# Antibody Fv variants against a rhodanese-related sulfurtransferase

The target is a rhodanese-related sulfurtransferase from Actinomycetes.

Target sequence: MSYAGDLAPATAWDHIAAGAVLVDVRTEGEWTHIGVPDTSALNTEPVFIQWNLANGSNNPQFLAELLQAVPTEKSLVVLCRSGARSIAAATAATAAGYTAYNVLEGFEGEPDRYGDRVVNGWKNRKLPWR

Starting Fv, numbered sequentially along each chain: VH: QVQLVQSGAEVKKPGASVKVSCKGSGYNFKRTRIHWVRQAPGQRLEWIGEIVNIIGKTKYNQKFKGRVTLTVDISASTAYMELSSLRSEDTAVYYCARQEYRIVLDIWGQGTLVTVSS VL: DVVMTQSPLSLPVTPGEPASISCRSSQSLLDNGGKNQLNWYLQKPGQSPQLLIYGASNRFSGVPDRFSGSGSGTDFTLKISRVEAEDVGVYYCMQSSLLPLTFGQGTKVEIK

The predicted pose of the binder on its target:
Amino acid sequence: MSYAGDLAPATAWDHIAAGAVLVDVRTEGEWTHIGVPDTSALNTEPVFIQWNLANGSNNPQFLAELLQAVPTEKSLVVLCRSGARSIAAATAATAAGYTAYNVLEGFEGEPDRYGDRVVNGWKNRKLPWR
Amino acid sequence: QVQLVQSGAEVKKPGASVKVSCKGSGYNFKRTRIHWVRQAPGQRLEWIGEIVNIIGKTKYNQKFKGRVTLTVDISASTAYMELSSLRSEDTAVYYCARQEYRIVLDIWGQGTLVTVSS
Amino acid sequence: DVVMTQSPLSLPVTPGEPASISCRSSQSLLDNGGKNQLNWYLQKPGQSPQLLIYGASNRFSGVPDRFSGSGSGTDFTLKISRVEAEDVGVYYCMQSSLLPLTFGQGTKVEIK
């Protein structure tokens, strides 16, 4: 009772190129101020659904929004800031019948010992973003 | 200077639609959200909905669901609100207002009077 | 929807005197990060609303220091230490904790 597995960001890109749907589960503030993944080179767009709301509580509409946006036959590649929310979201999606993968390192990656997010993640791996 | 400039006043008949524009200048438009709020005569300010500019994701007040559509044109730094199936009780001043990160409705447009007359 | 209740609804003031406006919410506006999702606005006659205070107590850029906000959870106060003629208008509190965003009834401040 988990999810389909973890993908490194470059492997997640390959899954998206093969037809999987990227689902970004970060907050609206993160999308606006940090930026978003850009999959236009693959002729597709990410789906954006908050796992947690701005006030910090879980989004009770997460699965309803996901089911409206993505057919259950599609594989999901779930992305958050550094991995925790995307594991929770991938687990919830799996319980609803999806094949859902977590993107290791997330969009910004893990902080280093100085608190800087400069080592890993979608952005630092130089995958397209805007 | 940071500002939002809205399109001019509109007079509409019941059943028609109206589309109000809101052009942002003096800041990075794509890195903000636009909210829409109206004020009918003698009534409270009433939130209509919001749009996340960079991705176009919307949320609407359920009161208006099915009648309102929010869009943005990033290249023009302009947000739009379209309200359909107009009724006389939709007569109000319509405002756009931005959200910059955690500061919600920090800068407001000048307002657009929409009059729906039978 | 979160109900916002202001008092008083009308506040005649003498210039140079303090003023105080209360705002109560039907539920706590404190988010998980310890921030209160409560803003104060002034709508001067014939103008659009302008932001005065965000996060219950933070003055927005350009707002004079005679304006201050306080409170937490469900009870909030806006104070004007010395009312000036330019401060007349309708003051609104607004919550941004849950959608839809909701406003208080407004408090009309006028010079008596």

All structures and effects on binding described here are computed, and none has been tested by experiment.

## 1. VL Ser97 to Tyr

With VL Ser97 replaced by Tyr, predicted binding comes out much stronger than for the starting design. In CDR-L3, the serine only grazes Asn55 in a target loop. Tyrosine rests against that residue and forms a backbone hydrogen bond with it. These gains apparently outweigh two losses: VH Arg31 no longer packs against target Thr32, and VH Tyr101 gives up its backbone hydrogen bond to target His33. This mutant becomes the baseline.

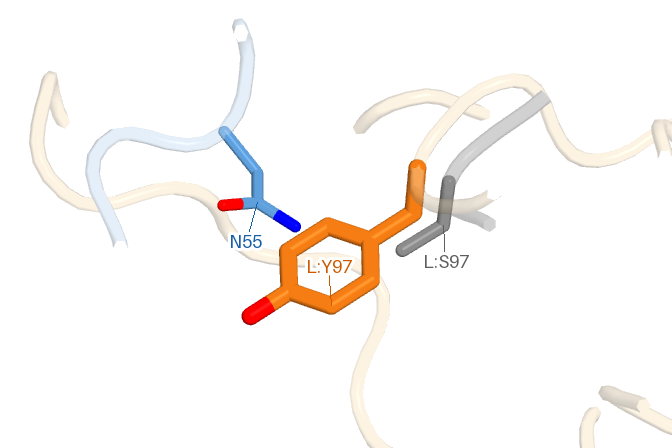
VL Ser97 to Tyr beside target Asn55, with the old side chain gray, the new one orange and the target blue. Here and below, any dashes link polar atoms that lie close in one sampled model; the text follows the consensus of the predictions, so the two can differ.

## 2. VH Arg31 to Lys

For VH Arg31 to Lys, the prediction is much worse binding. This CDR-H1 arginine lightly touches the target from Trp31 to Gly35, around a helix end, and at Trp129 and Arg130. Lysine keeps the charge, yet the mutant cannot be placed reliably on the target, suggesting that positive charge alone is insufficient. The baseline stands.

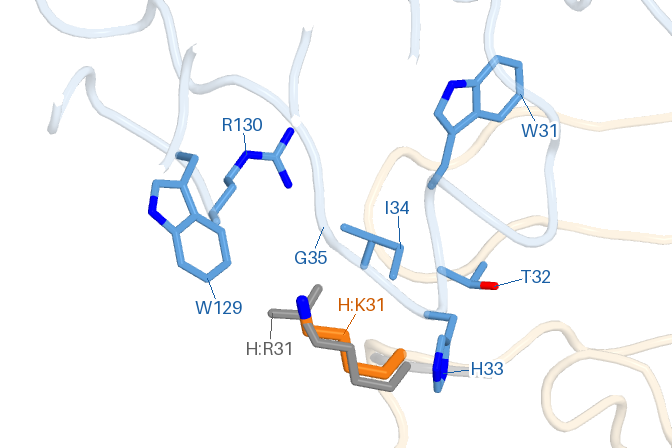
VH Arg31 to Lys, overlaid on the baseline pose, near target Trp31 to Gly35, Trp129 and Arg130.

## 3. VH Arg33 to Ser, VH Lys57 to Glu and VL Asn32 to Leu

Between the baseline and the mutant combining VH Arg33 to Ser, VH Lys57 to Glu and VL Asn32 to Leu, the better predicted binder is the baseline, by far. In the baseline, VH Arg33 and Lys57 form salt bridges with target Glu28 and Glu65, respectively, while VL Asn32 hydrogen-bonds to the backbone of target Asn55 and Gly56. The new glutamate could repel target Glu65, but there is no dependable model of this complex, and no single replacement can be blamed.

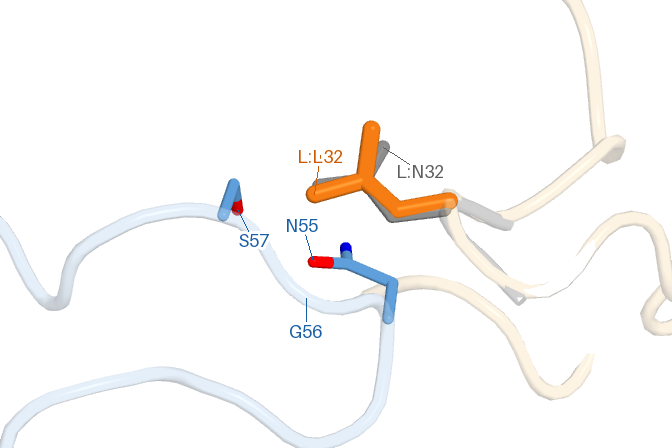
VL Asn32 to Leu, overlaid on the baseline pose, near target Asn55, Gly56 and Ser57.

## 4. VH Arg31 to Thr

Modelling VH Arg31 to Thr gives severely impaired binding. Threonine is short and branched, and probably cannot span the surface that arginine skims between target Thr32 and Arg130. No reliable binding arrangement emerges to test that inference, and arginine stays.

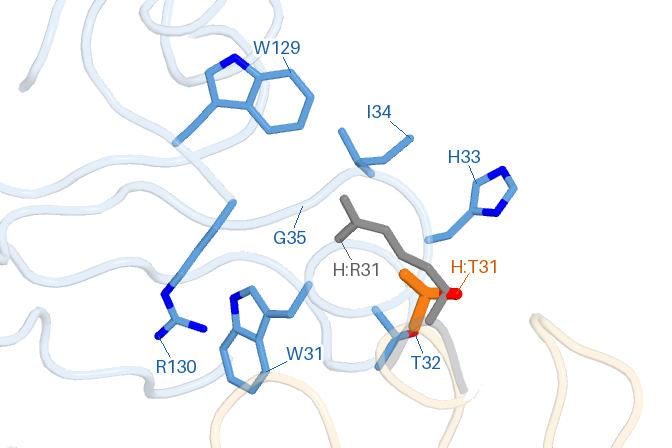
VH Arg31 to Thr, overlaid on the baseline pose, near target Trp31 to Gly35, Trp129 and Arg130.

## 5. VH Arg31 to Tyr

The VH Arg31 to Tyr mutant, modelled with the target, appears to be a much weaker binder. An aromatic ring might seem suited to the neighbourhood of target Trp31, His33 and Trp129, but the Fv finds no well-defined position. Bulk apparently does not substitute for arginine, and the baseline is unchanged.

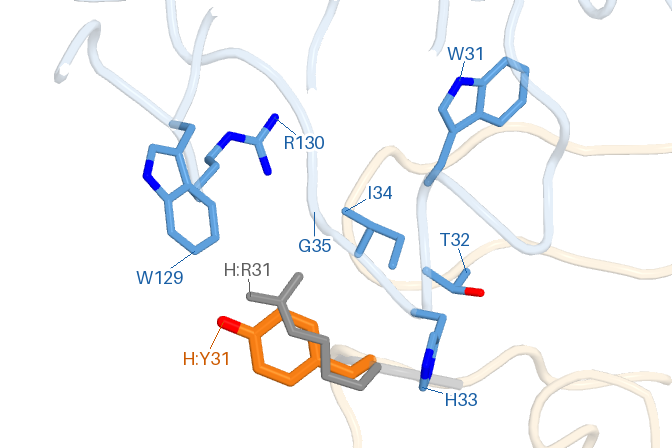
VH Arg31 to Tyr, overlaid on the baseline pose, near target Trp31 to Gly35, Trp129 and Arg130.

## 6. VH Arg33 to Asn, VL Asp31 to Leu and VL Asn32 to Gln

With VH Arg33 to Asn, VL Asp31 to Leu and VL Asn32 to Gln, computed binding comes out weaker than for the baseline. VH Asn33 exchanges arginine's salt bridge and packing for hydrogen bonds to target Glu28 and Thr32. VL Leu31 lies against target Asn55, as the aspartate does.

VL Gln32, longer than asparagine by a methylene group, loses hold of target Asn55 and Gly56, and the backbone hydrogen bond from VL Tyr97 to target Asn55 also disappears. A loosened grip on this loop is a plausible cause, although the replacements are not tested separately. None is kept.

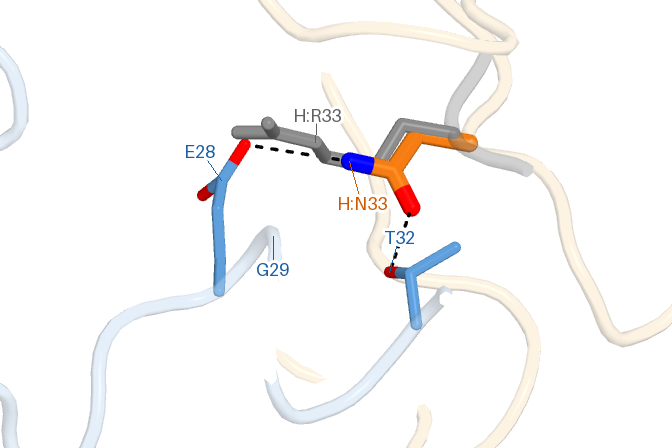
VH Arg33 to Asn beside target Glu28, Gly29 and Thr32.

## 7. VH Arg31 to Ser

For VH Arg31 to Ser, the predicted verdict is much worse binding, so the baseline stays. Serine can form hydrogen bonds but presumably falls short of the target helix end that arginine reaches. The modelled complex is too uncertain to show its contacts.

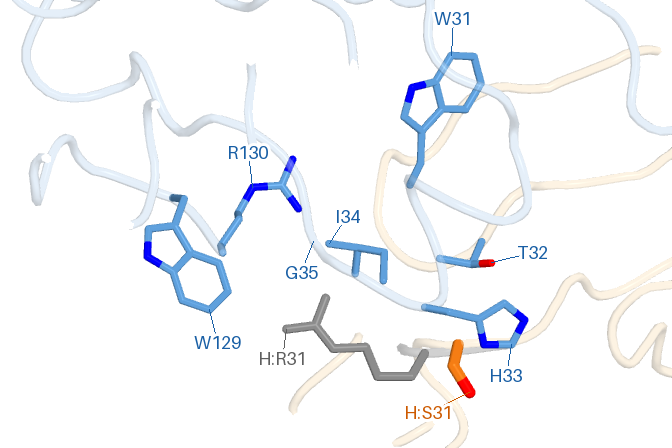
VH Arg31 to Ser near target Trp31 to Gly35, Trp129 and Arg130.

## 8. VL Gly33 to Tyr and VL Leu98 to Glu

Of the baseline and the mutant carrying VL Gly33 to Tyr and VL Leu98 to Glu, the better predicted binder is the mutant. The CDR-L1 glycine makes no lasting target contact, whereas tyrosine lies against target Asn55 and Gly56. A flat ring can approach the backbone closely at a glycine, which may explain the fit. VL position 98 only brushes target Asn55 with either side chain. The contacts point toward the tyrosine, but the gain belongs to the pair, and both enter the baseline.

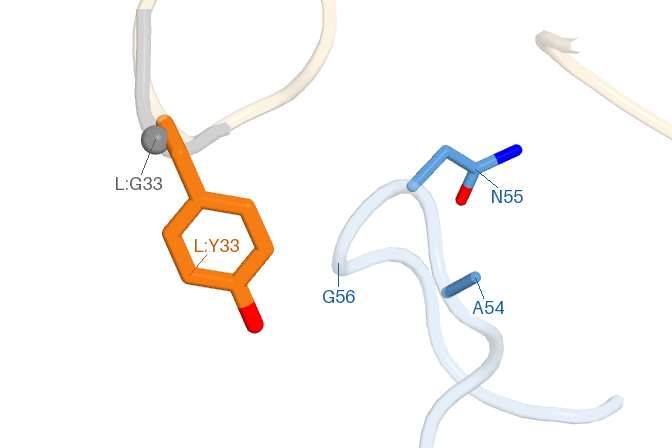
VL Gly33 to Tyr beside target Ala54, Asn55 and Gly56.

## 9. VH Arg31 to Tyr

On the updated baseline, the model for VH Arg31 to Tyr again shows severely impaired binding. Arginine's light contacts around target Thr32 and Arg130 give way to a complex with no trustworthy geometry. The added VL packing seemingly cannot compensate, and arginine is retained.

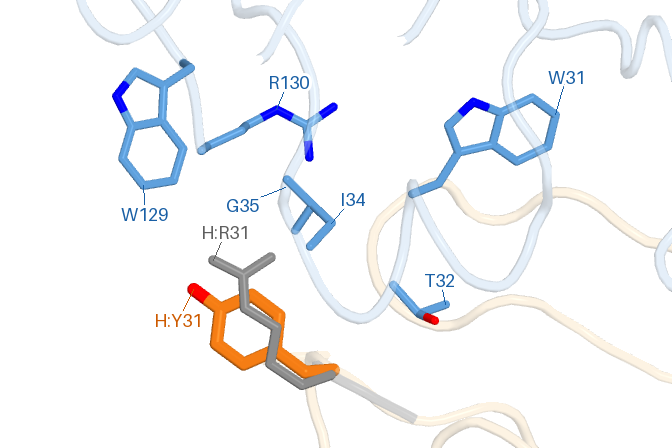
VH Arg31 to Tyr, overlaid on the baseline pose, near target Trp31, Thr32, Ile34, Gly35, Trp129 and Arg130.

## 10. VH Arg33 to Ala

Modelled in complex with the target, the VH Arg33 to Ala mutant appears to be a stronger binder. This CDR-H1 arginine packs against target Glu28 and Thr32 and forms a salt bridge with the glutamate, which alanine scarcely reaches. The contacts do not explain the improvement. In general, though, a salt bridge need not repay the cost of stripping water from its charges and immobilizing a long side chain. Alanine joins the baseline.

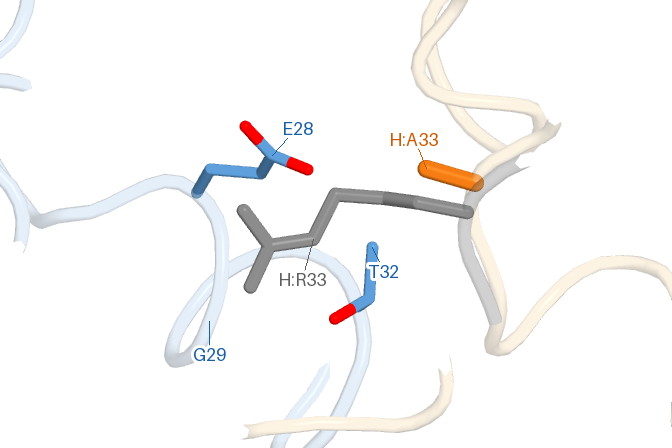
VH Arg33 to Ala beside target Glu28, Gly29 and Thr32.

## 11. VH Ile54 to Leu

With VH Ile54 to Leu, predicted binding comes out much weaker than for the baseline. In CDR-H2, isoleucine sits against target Val36 and makes a backbone hydrogen bond to target Arg130. Leucine holds no persistent contact, and the Fv shifts on the target. Because these side chains are isomers, the position of the branch probably matters more than hydrophobicity alone. Isoleucine stays.

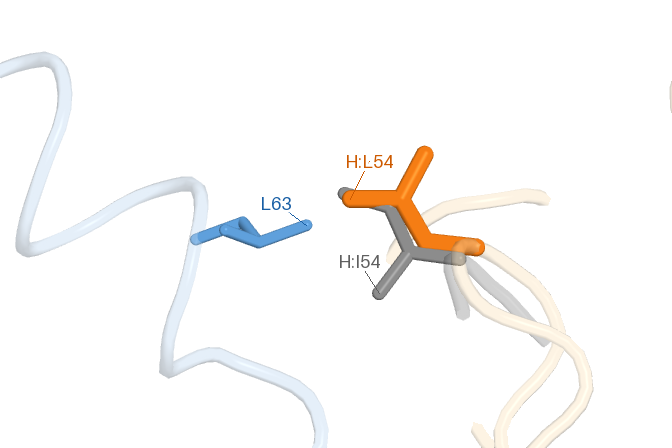
VH Ile54 to Leu, with the baseline overlaid on the mutant's pose and target Leu63 drawn.

## 12. VH Ala33 to Arg, VH Gln99 to His and VH Arg102 to Glu

For VH Ala33 to Arg, VH Gln99 to His and VH Arg102 to Glu together, the prediction is better binding. VH Arg33 regains its salt bridge to target Glu28 and its packing against that residue and target Thr32. In CDR-H3, histidine loses glutamine's faint contact with target Glu28, while VH position 102 has no stable target contact before or after.

Since alanine is favored over arginine in mutant 10, the restored bridge cannot simply take the credit. The CDR-H3 replacements may act indirectly, through loop shape or overall charge. All three are carried forward.

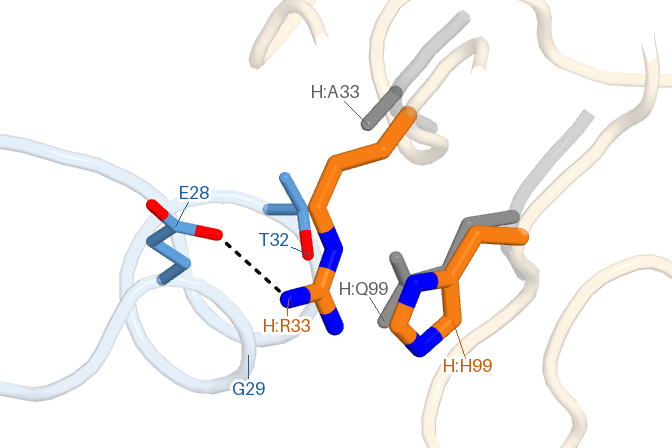
VH Ala33 to Arg and VH Gln99 to His near target Glu28, Gly29 and Thr32.

## 13. VH Ile54 to Phe

Between the baseline and the VH Ile54 to Phe mutant, the baseline is expected to bind better and is kept. Phenylalanine leans on target Arg130 but loses the backbone hydrogen bond to it and the packing against target Val36. Elsewhere, VH Arg31 gains hydrogen bonds to target Thr32 and His33, and VH Tyr101 to target His33, while packing is lost between VH Arg33 and target Thr32 and between VH Lys57 and target Trp31. The larger ring seems to disturb a fit that extra hydrogen bonds do not repair.

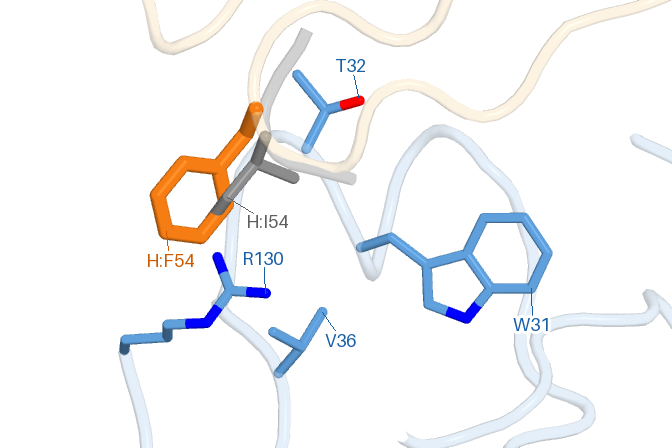
VH Ile54 to Phe beside target Trp31, Thr32, Val36 and Arg130.

## 14. VH Arg31 to Lys and VL Tyr97 to Leu

Modelling VH Arg31 to Lys with VL Tyr97 to Leu gives greatly impaired binding. Leucine preserves the packing and backbone hydrogen bond at target Asn55. Lysine skims target Thr32 to Ile34 but misses target Trp31, Gly35, Trp129 and Arg130, while VH Ile54 gains packing against target Thr32. Mutant 2 makes lysine the likelier cause, although a cost from leucine cannot be excluded. Neither is adopted.

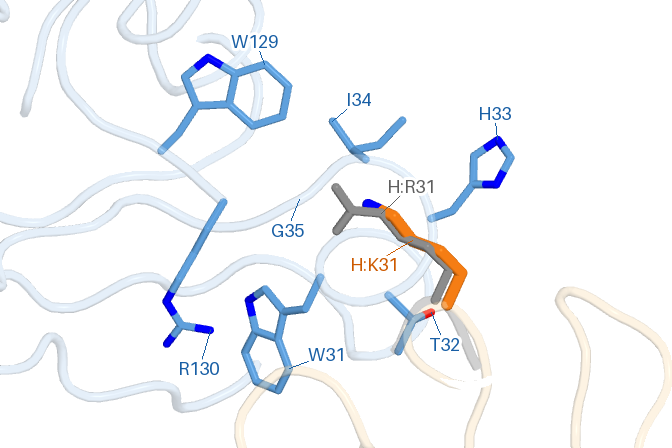
VH Arg31 to Lys near target Trp31 to Gly35, Trp129 and Arg130.

## 15. VH Arg33 to Thr

In the modelled complex, the VH Arg33 to Thr mutant seems to bind about as well as the baseline. Threonine gives up the salt bridge and only grazes target Glu28 and Thr32. As in mutant 10, arginine's conspicuous contacts here appear dispensable. With no gain predicted, the baseline is retained.

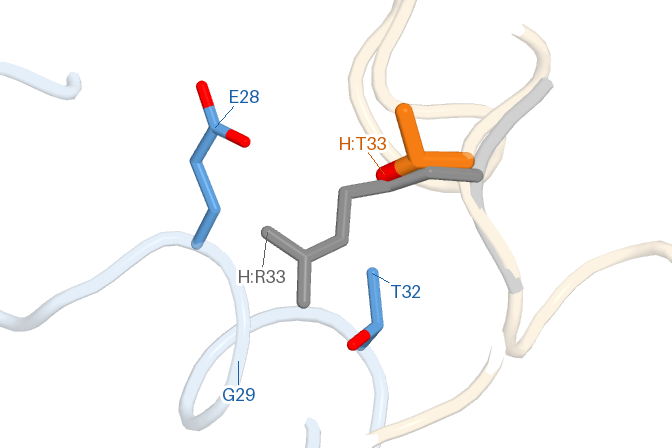
VH Arg33 to Thr beside target Glu28, Gly29 and Thr32.

## 16. VH Arg31 to Asn

With VH Arg31 to Asn, computed binding comes out much weaker than for the baseline. Arginine's broad, light coverage shrinks to a glancing contact with target Thr32. Taken with the other replacements here, this suggests a need for both arginine's reach and its flat guanidinium group, though such faint contacts do not fully explain so large an effect. Arginine stays.

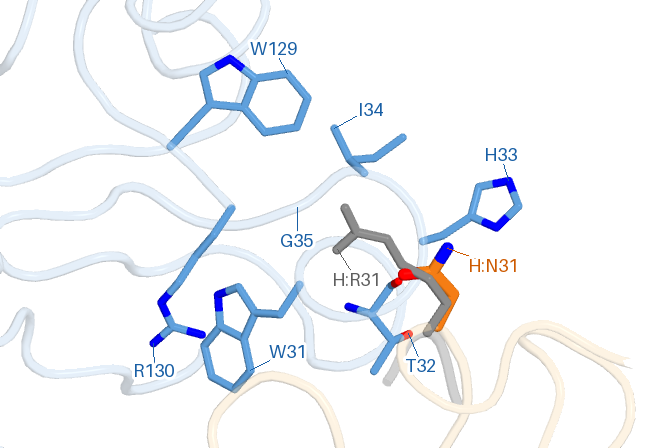
VH Arg31 to Asn near target Trp31 to Gly35, Trp129 and Arg130.

## What the predictions favor

The best design is mutant 12, predicted to bind far better than the start and with a confidently modelled interface. It carries VH Gln99 to His, VH Arg102 to Glu, VL Gly33 to Tyr, VL Ser97 to Tyr and VL Leu98 to Glu.

Final Fv: VH: QVQLVQSGAEVKKPGASVKVSCKGSGYNFKRTRIHWVRQAPGQRLEWIGEIVNIIGKTKYNQKFKGRVTLTVDISASTAYMELSSLRSEDTAVYYCARHEYEIVLDIWGQGTLVTVSS VL: DVVMTQSPLSLPVTPGEPASISCRSSQSLLDNYGKNQLNWYLQKPGQSPQLLIYGASNRFSGVPDRFSGSGSGTDFTLKISRVEAEDVGVYYCMQSYELPLTFGQGTKVEIK

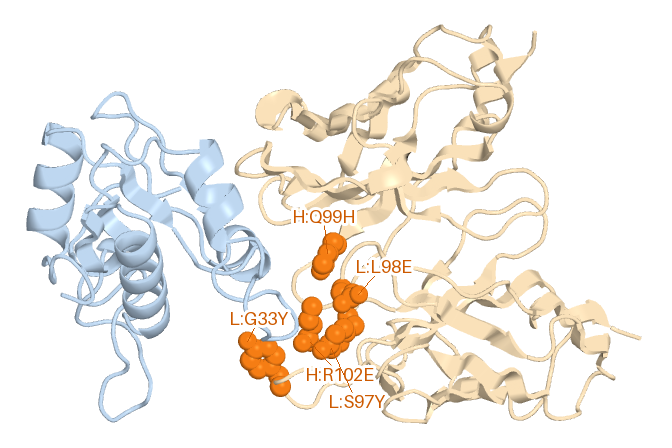
The final complex, with the target pale blue, the Fv pale orange and side chains that differ from the start as orange spheres.

At the target's Asn55 and Gly56 loop, the predictions favor packing combined with backbone hydrogen bonds. Tyrosine at VL 97 has the clearest support. VL Asn32 and Tyr33 also hold this loop, although their evidence comes from combined replacements, as does that for VL Glu98, VH His99 and VH Glu102.

Around the target's helix end, Val36 and Arg130, the predictions favor arginine at VH 31 and the beta-branched isoleucine at VH 54. VH Ile55 and Lys57 cover target Trp31 and Phe48, with the lysine also pairing with target Glu65, but neither is varied alone. VH 33 is more tolerant, accepting alanine or threonine despite losing its salt bridge to target Glu28.

The changes to avoid, on these predictions, are replacing VH Arg31, even with lysine, and putting leucine or phenylalanine at VH 54. More tentatively, a binder should avoid reversing the charge at VH 57 or giving up the VL hydrogen bonds to the target's Asn55 loop.